# A helical minibinder against the phosphatase SixA

The most distinctive residue of this site is the histidine of an Arg-His-Gly motif, the catalytic signature of the histidine phosphatase family. The target is the phosphohistidine phosphatase SixA from Dasania, and the binder is a 94-residue miniprotein.

Target sequence: MEIVILRHGQAEGYATSDASRNLTERGKADALRAGACLAELGLQFDALWVSPYVRAQQTAQQLLTSLPDLQIVSLDMLTPESDLKSVFDFIHRSGLQRVLLVSHQPLVSDLVAYMTEPNGYGPAMAPASMACVENKHGLPGCGELRWLRHAPEFARE

Starting binder: MLSRAARRRRERDYERLLKFAHELRLELIEALRSGRLTPDEAFEELKRRMREAKRRLDVSRGRYEHIVSDAFYDVFPRPYRPNPRYRSWRALLE

Modelled complex:
């Protein structure tokens, strides 16, 4: 199974609530470029799972420009207070081959660590950063970080 | 477990801590860009000021961790790395 984990784009600092904070124009542009990068890689996703927070939904909407066959599925478990093990178990119980997640810190870095180096710190993931983990066995610590890409270039690290 | 009034107070405190952390991020990013602070000094300032603000506000552990991890990875993108022992946001909790 391949899991692509994407941190939402840069968001404005203020709104009526945290859940309602919008992406900045830079955040939208970076998300659009992230989607273009995924399309250029030729990745075929079975699911697009997104936090219900506005900034994550807006990020996913930008991804759809380049990945138009995907449908956003909002998952409450991807909000900022996510439970790491519950998210891991949900992903691997799905039986899907490749999934795209749009979520928040600390989950996006912690989930990579949990799958690859459970005692490690995970990669730094800035707004719109994305990481690809291959986890053939669906077990913690058995995955491989295949690539890490950051806005605005999204060059392989 | 929490009353309705206590939940509303925690929501207000969460929004206050989010605002504080947003302003602190901008200050530290500018301090790094101008050379006024080294990466290690900016890390210690982030840690100190977030802990002080948390002490005055009733915010759940999960929400606090969200705020500090966001701040850490926004202040220390690839070019502004602190000492390698501060490799993750969790160092802010120590």
């Amino acid at each position: 199974m391949e899991i692509v984990i994407l941190r939402h784009g840069q968001a404005e600092g203020y709104a009526t609530s945290d859940a309602s904070r919008n992406l900045t124009e830079r955040g939208k542009a970076d998300a659009l470029r992230a989607g273009a990068c995924l399309a250029e890689l030729g990745l075929q996703f079975d699911a697009l799972w997104v936090s219900p927070y506005v900034r994550a939904q807006q990020t996913a909407q930008q991804l759809l420009t380049s990945l138009p066959d995907l449908q956003i599925v909002s998952l409450d478990m991807l909000t900022p207070e996510s439970d790491l093990k519950s998210v891991f178990d949900f992903i691997h119980r799905s039986g899907l081959q490749r999934v795209l997640l749009v979520s928040h810190q600390p989950l996006v870095s912690d989930l990579v660590a949990y799958m690859t180096e459970p005692n490690g710190y995970g990669p730094a993931m800035a707004p719109a950063s994305m990481a690809c983990v291959e986890n053939k066995h669906g077990l913690p610590g058995c995955g491989e970080l295949r690539w890490l890409r950051h806005a605005p270039e999204f060059a392989r690290e | 477990m929490l009353s309705r009034a206590a939940r509303r107070r925690r929501e207000r405190d969460y929004e206050r801590l989010l605002k504080f952390a947003h302003e602190l991020r901008l200050e530290l990013i500018e301090a790094l860009r101008s050379g006024r602070l080294t990466p290690d000094e900016a890390f210690e300032e982030l840690k100190r000021r977030m802990r002080e603000a948390k002490r005055r506000l009733d915010v759940s552990r999960g929400r606090y961790e969200h705020i500090v991890s966001d701040a850490f990875y926004d202040v220390f993108p690839r070019p502004y790395r602190p000492n390698p022992r501060y490799r993750s946001w969790r160092a802010l909790l120590e």

The motif histidine is the target's His8. In the starting complex, the binder's first helix lies along the target loop from Gly13 to Asp18. Its third helix meets the target's Arg7, Arg55 and Gln105, and its tail reaches the target's Asp110, Tyr121 and His150.

All structures here are computed, and each effect on binding is a judgment from how a structure predictor rates the interface, not a measurement. Every mutant is built on the current lead, the best design so far, and compared with it. Mutations are always in the binder.

## Mutant 1

Changing Asp74 to Gly and Arg78 to Lys gives a far poorer predicted binder, which the model cannot place reliably. In the starting design, Asp74 on the third helix forms a salt bridge with the target's Arg7, while Arg78 rests against the target's His150 and pairs with its Glu157. Lysine keeps the charge, but glycine removes a carboxylate and tends to loosen helices, making it the likelier culprit. The starting design remains the current lead.

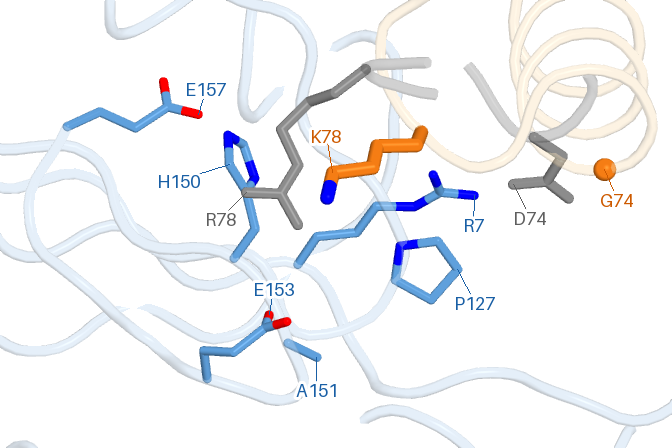
Arg78 to Lys and Asp74 to Gly near the target's Arg7, His150 and Glu157, with old side chains gray, new ones orange and target residues blue. Here and below, any dashes link polar atoms that lie close in one sampled model; some don't hold up in repeat predictions, and the text doesn't count them.

## Mutant 2

With Lys19 to Arg, His22 to Phe and Asp74 to Glu, the modelled interface deteriorates. On the first helix, Arg19 still lies against the target's Tyr14, and Phe22 against its Gly13 and Tyr14. Glu74 keeps the salt bridge to the target's Arg7 and also reaches its Pro127. These preserved contacts do not explain the decline, and the mutations are dropped.

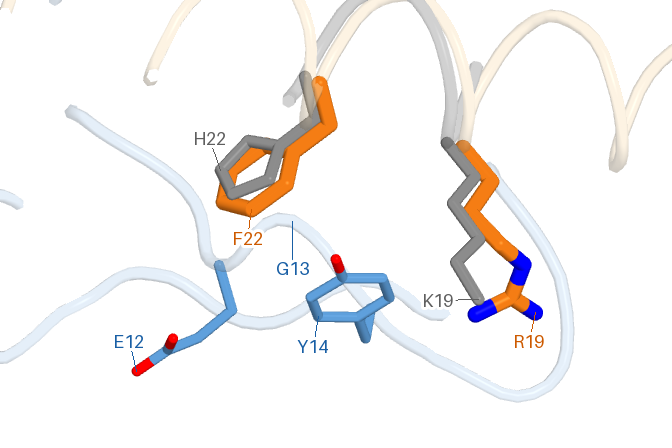
His22 to Phe and Lys19 to Arg beside the target's Glu12, Gly13 and Tyr14.

## Mutant 3

The combination of His66 to Asn, Pro84 to Glu and Trp89 to Tyr is expected to be a stronger binder. Asn66, on the third helix, does what histidine did, hydrogen bonding to the target's Arg55 and Gln105 backbone and touching its Pro80. Tyr89, on the fourth helix, lies against the target's Gln105, whereas tryptophan met Pro106. Position 84 has no lasting contact either way.

The binder also shifts. Its Leu18 gains the target's Tyr14 and Arg21, its Glu65 gains Pro106, and its Tyr73 leaves Gln105 and Ser109. The smaller side chains may allow a better seating, though no mutation can take sole credit. All three enter the current lead.

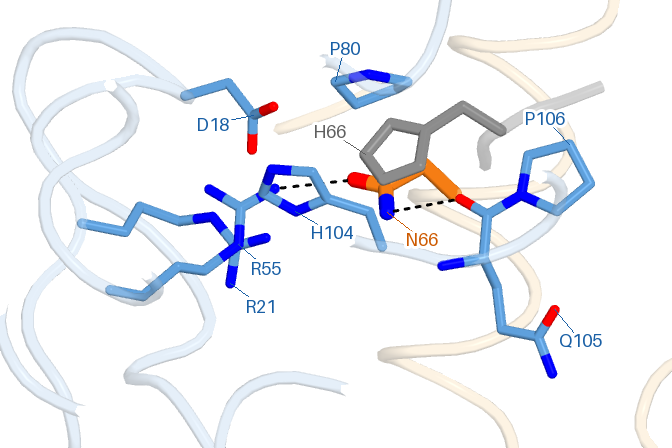
His66 to Asn among the target's Asp18, Arg55, Pro80 and Gln105.

## Mutant 4

Tyr73 to Gln, Arg81 to Phe and Tyr89 to Phe together score far below the current lead, leaving no dependable binding mode. In the lead, Tyr73 spreads its ring over the target's Arg7, Met125, Ala126 and Pro127, a largely nonpolar patch that glutamine would probably cover poorly. Arg81 has no regular partner, and Phe89 lacks only the hydroxyl of the tyrosine beside the target's Gln105. I suspect position 73 most.

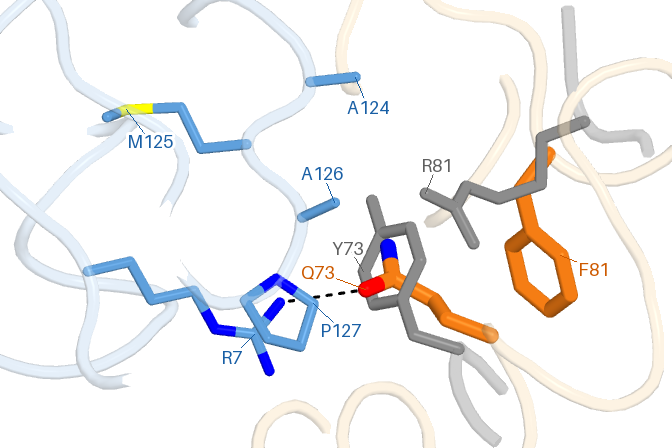
Tyr73 to Gln and Arg81 to Phe, with the target's Arg7 and Ala124 to Pro127.

## Mutant 5

Predicted binding falls sharply with Arg25 to Asn, Ser88 to Pro and Tyr89 to Asn. Positions 25 and 88 lose only glancing contacts, with the target's Gly13 and Ala124. Position 89 gives up its packing against the target's Gln105 and merely grazes Arg26. The binder moves, pulling its Tyr73 off the target's Arg7 and Met125 and its Arg90 off Asp110. Losing a ring next to a new, rigid proline plausibly unseats the tail.

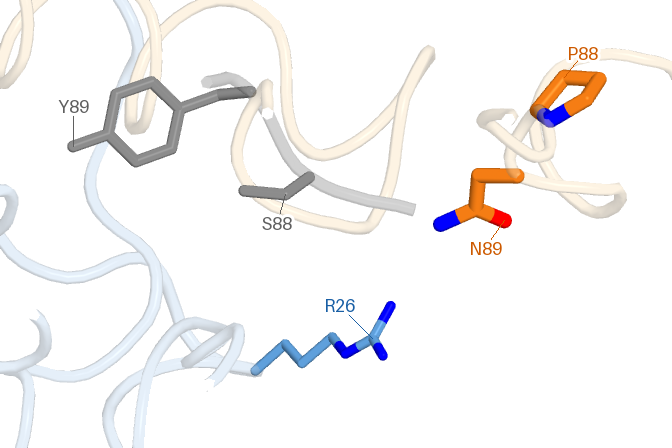
Tyr89 to Asn and Ser88 to Pro with the target's Arg26, the old binder laid onto the new pose.

## Mutant 6

Lys19 to His with Ser88 to Thr leaves the modelled interface about as good as before. His19 loses the contact lysine made with the target's Tyr14, and Thr88 brushes the target's Ala124 as serine did. The binder's Asn66 trades its hydrogen bond to the target's Gln105 backbone for one to Asp18. The Lys19 contact therefore seems dispensable, but the current lead stands.

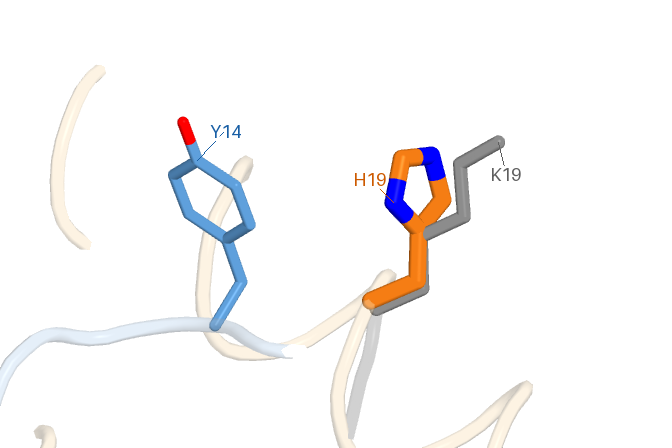
Lys19 to His beside the target's Tyr14.

## Mutant 7

The mutant carrying Arg61 to Glu, Glu65 to Ala and Tyr73 to Glu is expected to be a much weaker binder, and its position on the target is uncertain. In the lead, Arg61 pairs with the target's Asp110, which glutamate would repel. Ala65 has less reach toward the target's Pro106, and Glu73 puts a charge where a ring covered the patch around its Pro127. Any of these third-helix changes could contribute.

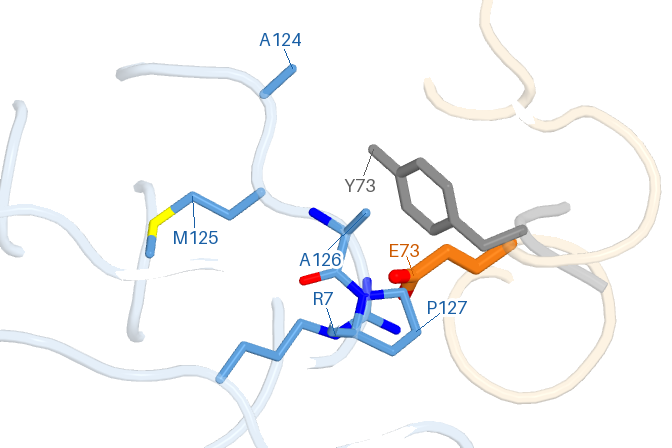
Tyr73 to Glu near the target's Arg7 and Ala124 to Pro127, the mutant laid onto the earlier design's pose.

## Mutant 8

Swapping Arg61 to His and Arg81 to Met makes a far poorer predicted binder. Histidine, shorter and mostly neutral, loses the salt bridge to the target's Asp110, and a new hydrogen bond from the binder's Arg90 to the target's Gly122 backbone does not make up for it. Position 81 stays clear of the target, so the lost ion pair is the visible suspect, though Met81 could act through the binder's fold.

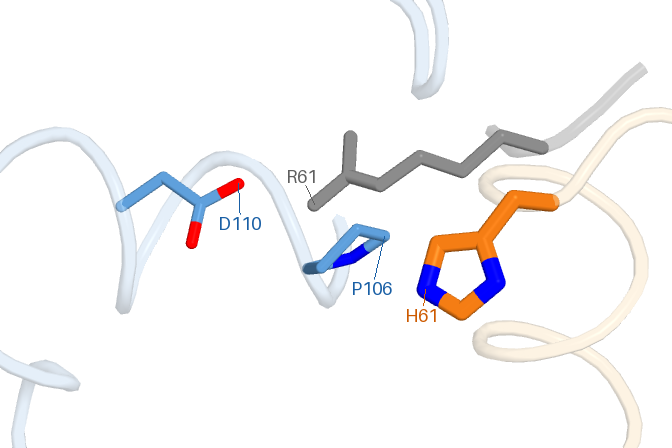
Arg61 to His near the target's Pro106 and Asp110.

## Mutant 9

After Leu18 to Gln and Tyr89 to Phe, the modelled interface deteriorates badly. Leucine nestles among the target's Tyr14, Asp18 and Arg21, whereas glutamine hydrogen bonds to Asp18 and abandons the others. Phe89 keeps the target's Gln105 and adds Pro106. Meanwhile the binder's Asn66 loses its hydrogen bonds to the target's Arg55 and Gln105. A new polar contact seems poor compensation for leucine's broader fit, although the missing hydroxyl at 89 may also matter.

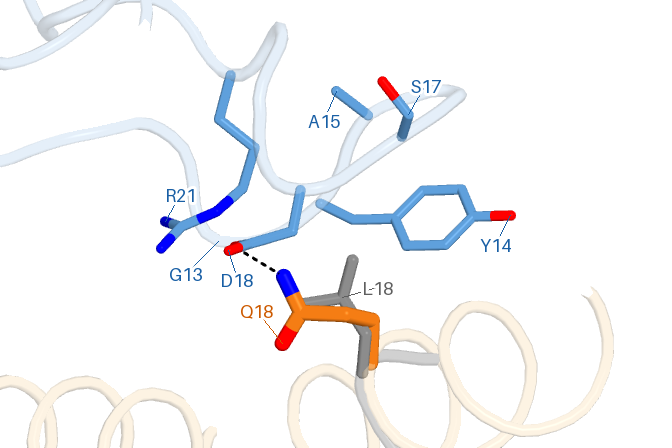
Leu18 to Gln against the target's Tyr14, Asp18 and Arg21.

## Mutant 10

Arg78 to Tyr with Arg87 to Phe scores above the current lead. Both sit in the loop after the third helix. Where Arg78 hydrogen bonded to the backbone of the target's Ala151, tyrosine lies against His150 and hydrogen bonds to Glu157, offering both a flat surface and a polar tip. Phe87, like the arginine, only skims the target's Ala124, and the binder's Asn66 switches from Gln105 to Asp18. The contacts point to Tyr78 without isolating it. Both mutations are carried forward.

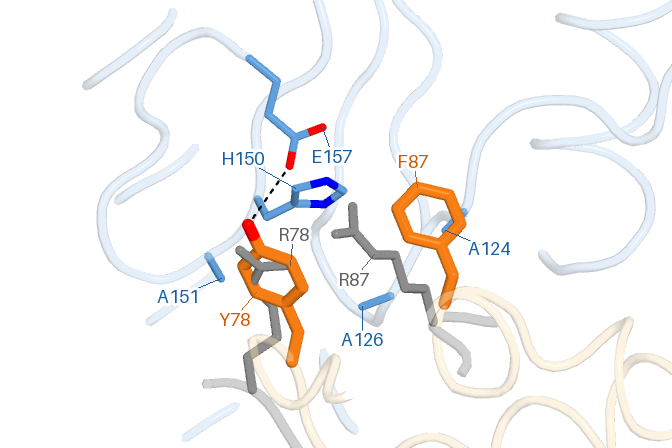
Arg78 to Tyr and Arg87 to Phe near the target's Ala124, His150, Ala151 and Glu157.

## Mutant 11

With Pro79 to Glu and Ser88 to Asp, the modelled interface improves. Proline had no consistent partner, but Glu79 forms a salt bridge with the target's Arg26, and Asp88 sits more firmly against its Ala124. The binder's Tyr78 moves from the target's His150 to Arg26 and Pro152, and its Asp70 gains a salt bridge to Arg55. Some packing by the binder's Leu18 and Tyr73 is lost, but better charge matching with the target's arginines probably outweighs it. This becomes the current lead.

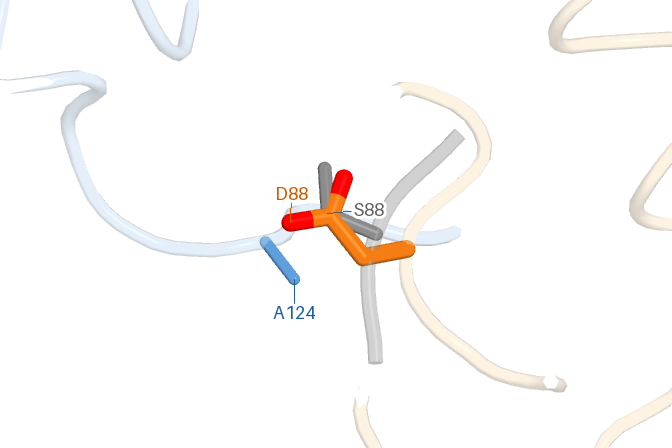
Ser88 to Asp beside the target's Ala124.

## Mutant 12

Lys19 to Ala plus Asn66 to Asp is expected to bind much more weakly. Ala19 still touches the target's Tyr14. Asn66 hydrogen bonded to both the target's Asp18 and its Arg55, since an amide can donate as well as accept. Aspartate pairs with Arg55 but brings negative charge close to Asp18, and the binder's Asp70 loses its own bridge to Arg55. As mutant 6 tolerated losing Lys19, that repulsion is the likelier cause.

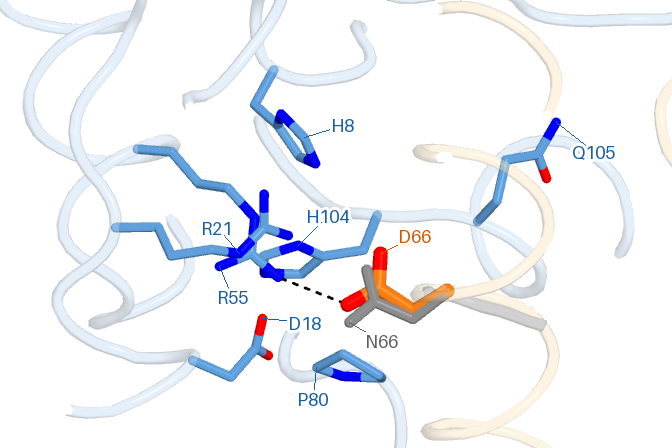
Asn66 to Asp among the target's His8, Asp18, Arg55 and Pro80.

## Mutant 13

Leu18 to Arg, Arg61 to Leu and Glu65 to Arg produce a far poorer predicted binder, with no trustworthy placement. In the lead, Leu18 fits against the target's Tyr14, Ser17 and Asp18, while Arg61 and Glu65 both touch its Pro106. Leu61 cannot keep the salt bridge to the target's Asp110, and the charge at 65 is reversed. With two helices altered, the blame cannot be divided.

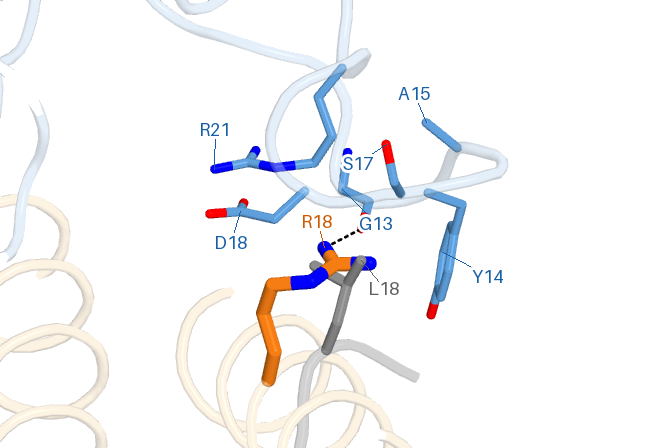
Leu18 to Arg by the target's Tyr14, Ser17, Asp18 and Arg21.

## Mutant 14

Combining Leu18 to Asp, Tyr89 to Leu and Arg90 to Tyr scores far below the current lead, and the model finds no convincing way to seat it. The new aspartate would face the target's own Asp18, and Leu89 removes the ring against the target's Gln105. Arg90 had been hydrogen bonding to the target's backbone from Tyr121 to Pro123, a job suited to a guanidinium and hard for one tyrosine hydroxyl to reproduce. Each is a plausible liability.

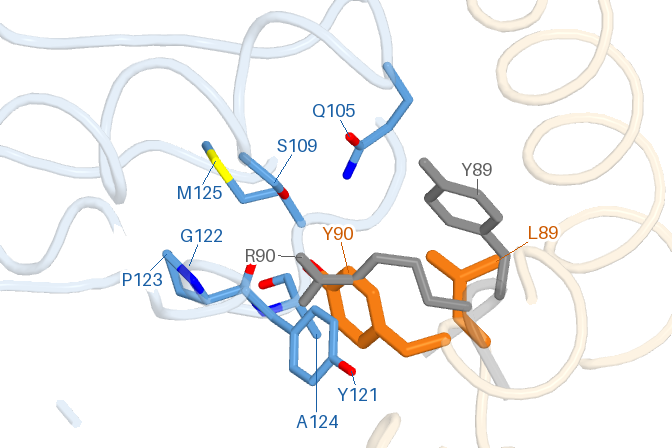
Arg90 to Tyr and Tyr89 to Leu near the target's Gln105 and Tyr121 to Pro123, the mutant laid onto the earlier design's pose.

## Mutant 15

The modelled interface deteriorates steeply with His22 to Leu and Tyr89 to Ser. Leu22 keeps histidine's contacts with the target's Gly13 and Tyr14, but Ser89 no longer reaches its Gln105. The binder's Arg25, Arg61 and Asn66 also lose contact with the target's Gly13, Pro106 and Asp18, respectively. As in mutant 5, a small polar residue at 89 accompanies losses elsewhere, suggesting that the ring helps brace the binder.

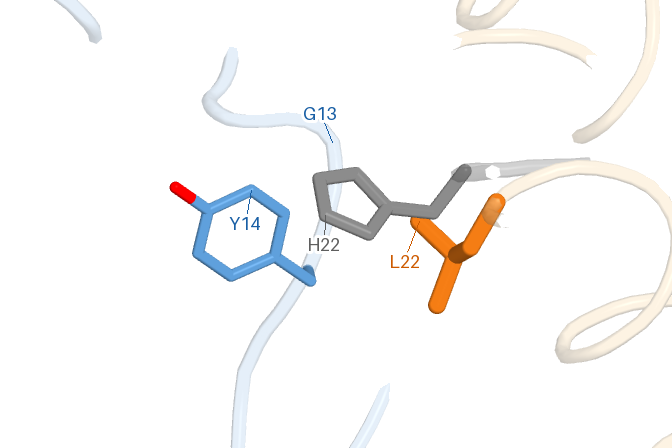
His22 to Leu against the target's Gly13 and Tyr14.

## Mutant 16

Leu18 to Arg with Arg61 to Thr is a poorer predicted binder. Arg18 keeps leucine's partners on the target, Tyr14, Ser17 and Asp18, and adds a hydrogen bond to the Ala15 backbone. Thr61 reaches neither the target's Pro106 nor its Asp110, and the binder's Asn66 exchanges Asp18 and Arg55 for the Gln105 backbone. Arginine can apparently fit at 18, so it is unlikely to explain the collapse of mutant 13 alone.

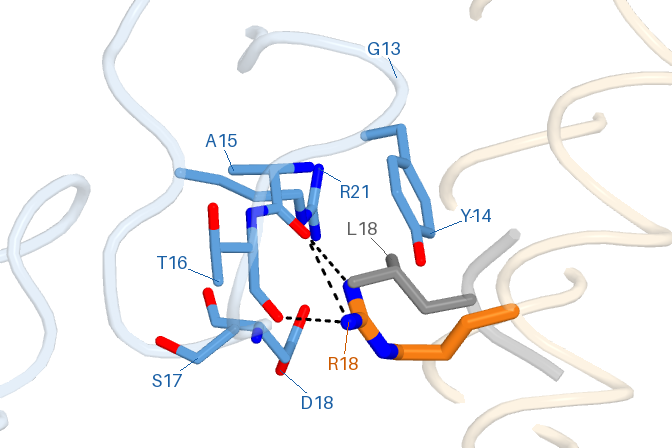
Leu18 to Arg along the target's Tyr14, Ala15, Ser17 and Asp18.

## Mutant 17

Glu65 to Lys, Asp74 to Leu and Tyr78 to His together are expected to make a much weaker binder. Lys65 still touches the target's Pro106. Leu74 lies against the target's Gln10 but cannot hydrogen bond to it as aspartate did. The smaller His78 loses all of tyrosine's packing with the target's Arg26, Ala151 and Pro152. The losses at 74 and 78 are the clearest, though the charge reversal at 65 may contribute.

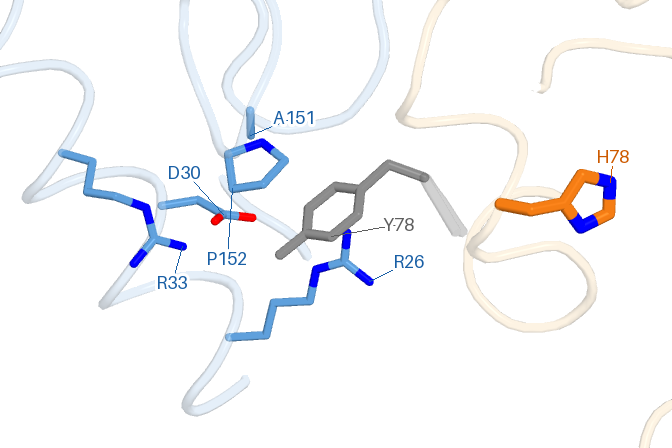
Tyr78 to His near the target's Arg26, Ala151 and Pro152.

## Mutant 18

With Leu18 to Val and Arg61 to Asp, the design scores below the current lead. The shorter valine keeps the target's Asp18 but misses its Tyr14 and Ser17. Asp61 loses the target's Pro106 and Asp110, and the binder's Asp70 loses Arg55. New contacts from the binder's Glu15 to the target's Ser17 and Asp18 may soften the blow. Here and in mutant 16 the drop is smaller than in mutant 8, so losing the Arg61 salt bridge probably does not account for all of that earlier fall.

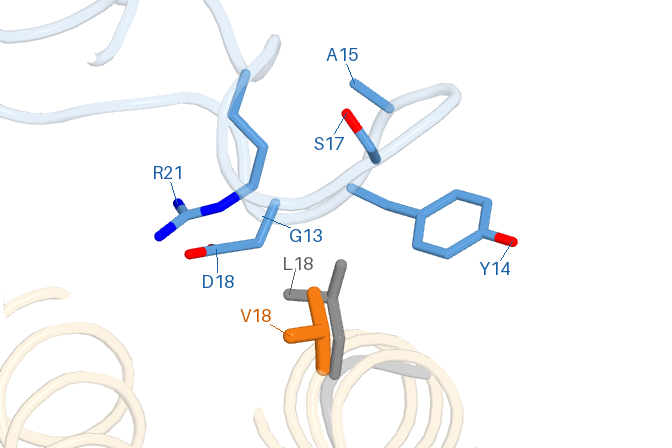
Leu18 to Val beside the target's Tyr14, Ser17 and Asp18.

## The final design

The best design is mutant 11, a far better predicted binder than the start, with a confidently modelled interface. It carries His66 to Asn, Arg78 to Tyr, Pro79 to Glu, Pro84 to Glu, Arg87 to Phe, Ser88 to Asp and Trp89 to Tyr.

Final binder: MLSRAARRRRERDYERLLKFAHELRLELIEALRSGRLTPDEAFEELKRRMREAKRRLDVSRGRYENIVSDAFYDVFPYEYRPNERYFDYRALLE

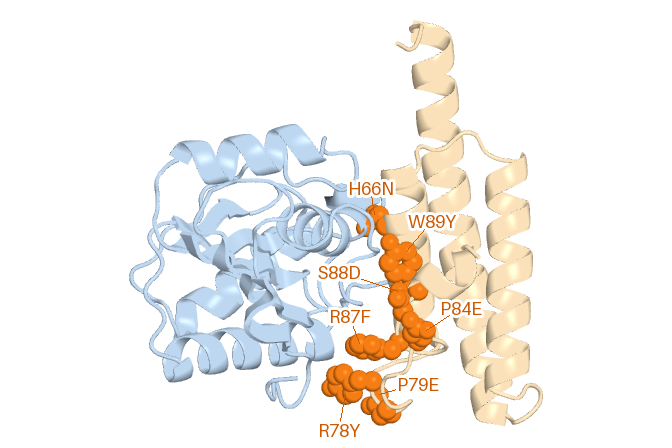
The whole final complex, with the target pale blue, the binder pale orange and side chains that differ from the start as orange spheres.

## What SixA wants from a binder

Since mutations always came in groups, these preferences are inferences. At the center, the predictions favor acids facing the target's arginines: the binder's Asp70 meets Arg7, Arg21 and Arg55, and its Glu79 meets Arg26. The binder's Asp74 adds a hydrogen bond to Gln10. Position 66 lies between the target's Asp18 and Arg55 and does best with a neutral amide. Toward the edges, the favored designs keep arginines at 61, for the target's Asp110, at 63, for its Glu81, and at 90, for its backbone from Tyr121 to Pro123.

The predictions also favor tyrosines at binder positions 73, 78 and 89, covering the target's Ala126 and Pro127, its Arg26 and Pro152, and its Gln105, respectively. Leucine at 18 and histidine at 22 suit the loop around the target's Tyr14, while position 19 seems more forgiving.

They disfavor an acid next to the target's Asp18, smaller replacements for those tyrosines, and giving up Arg61 or Asp74.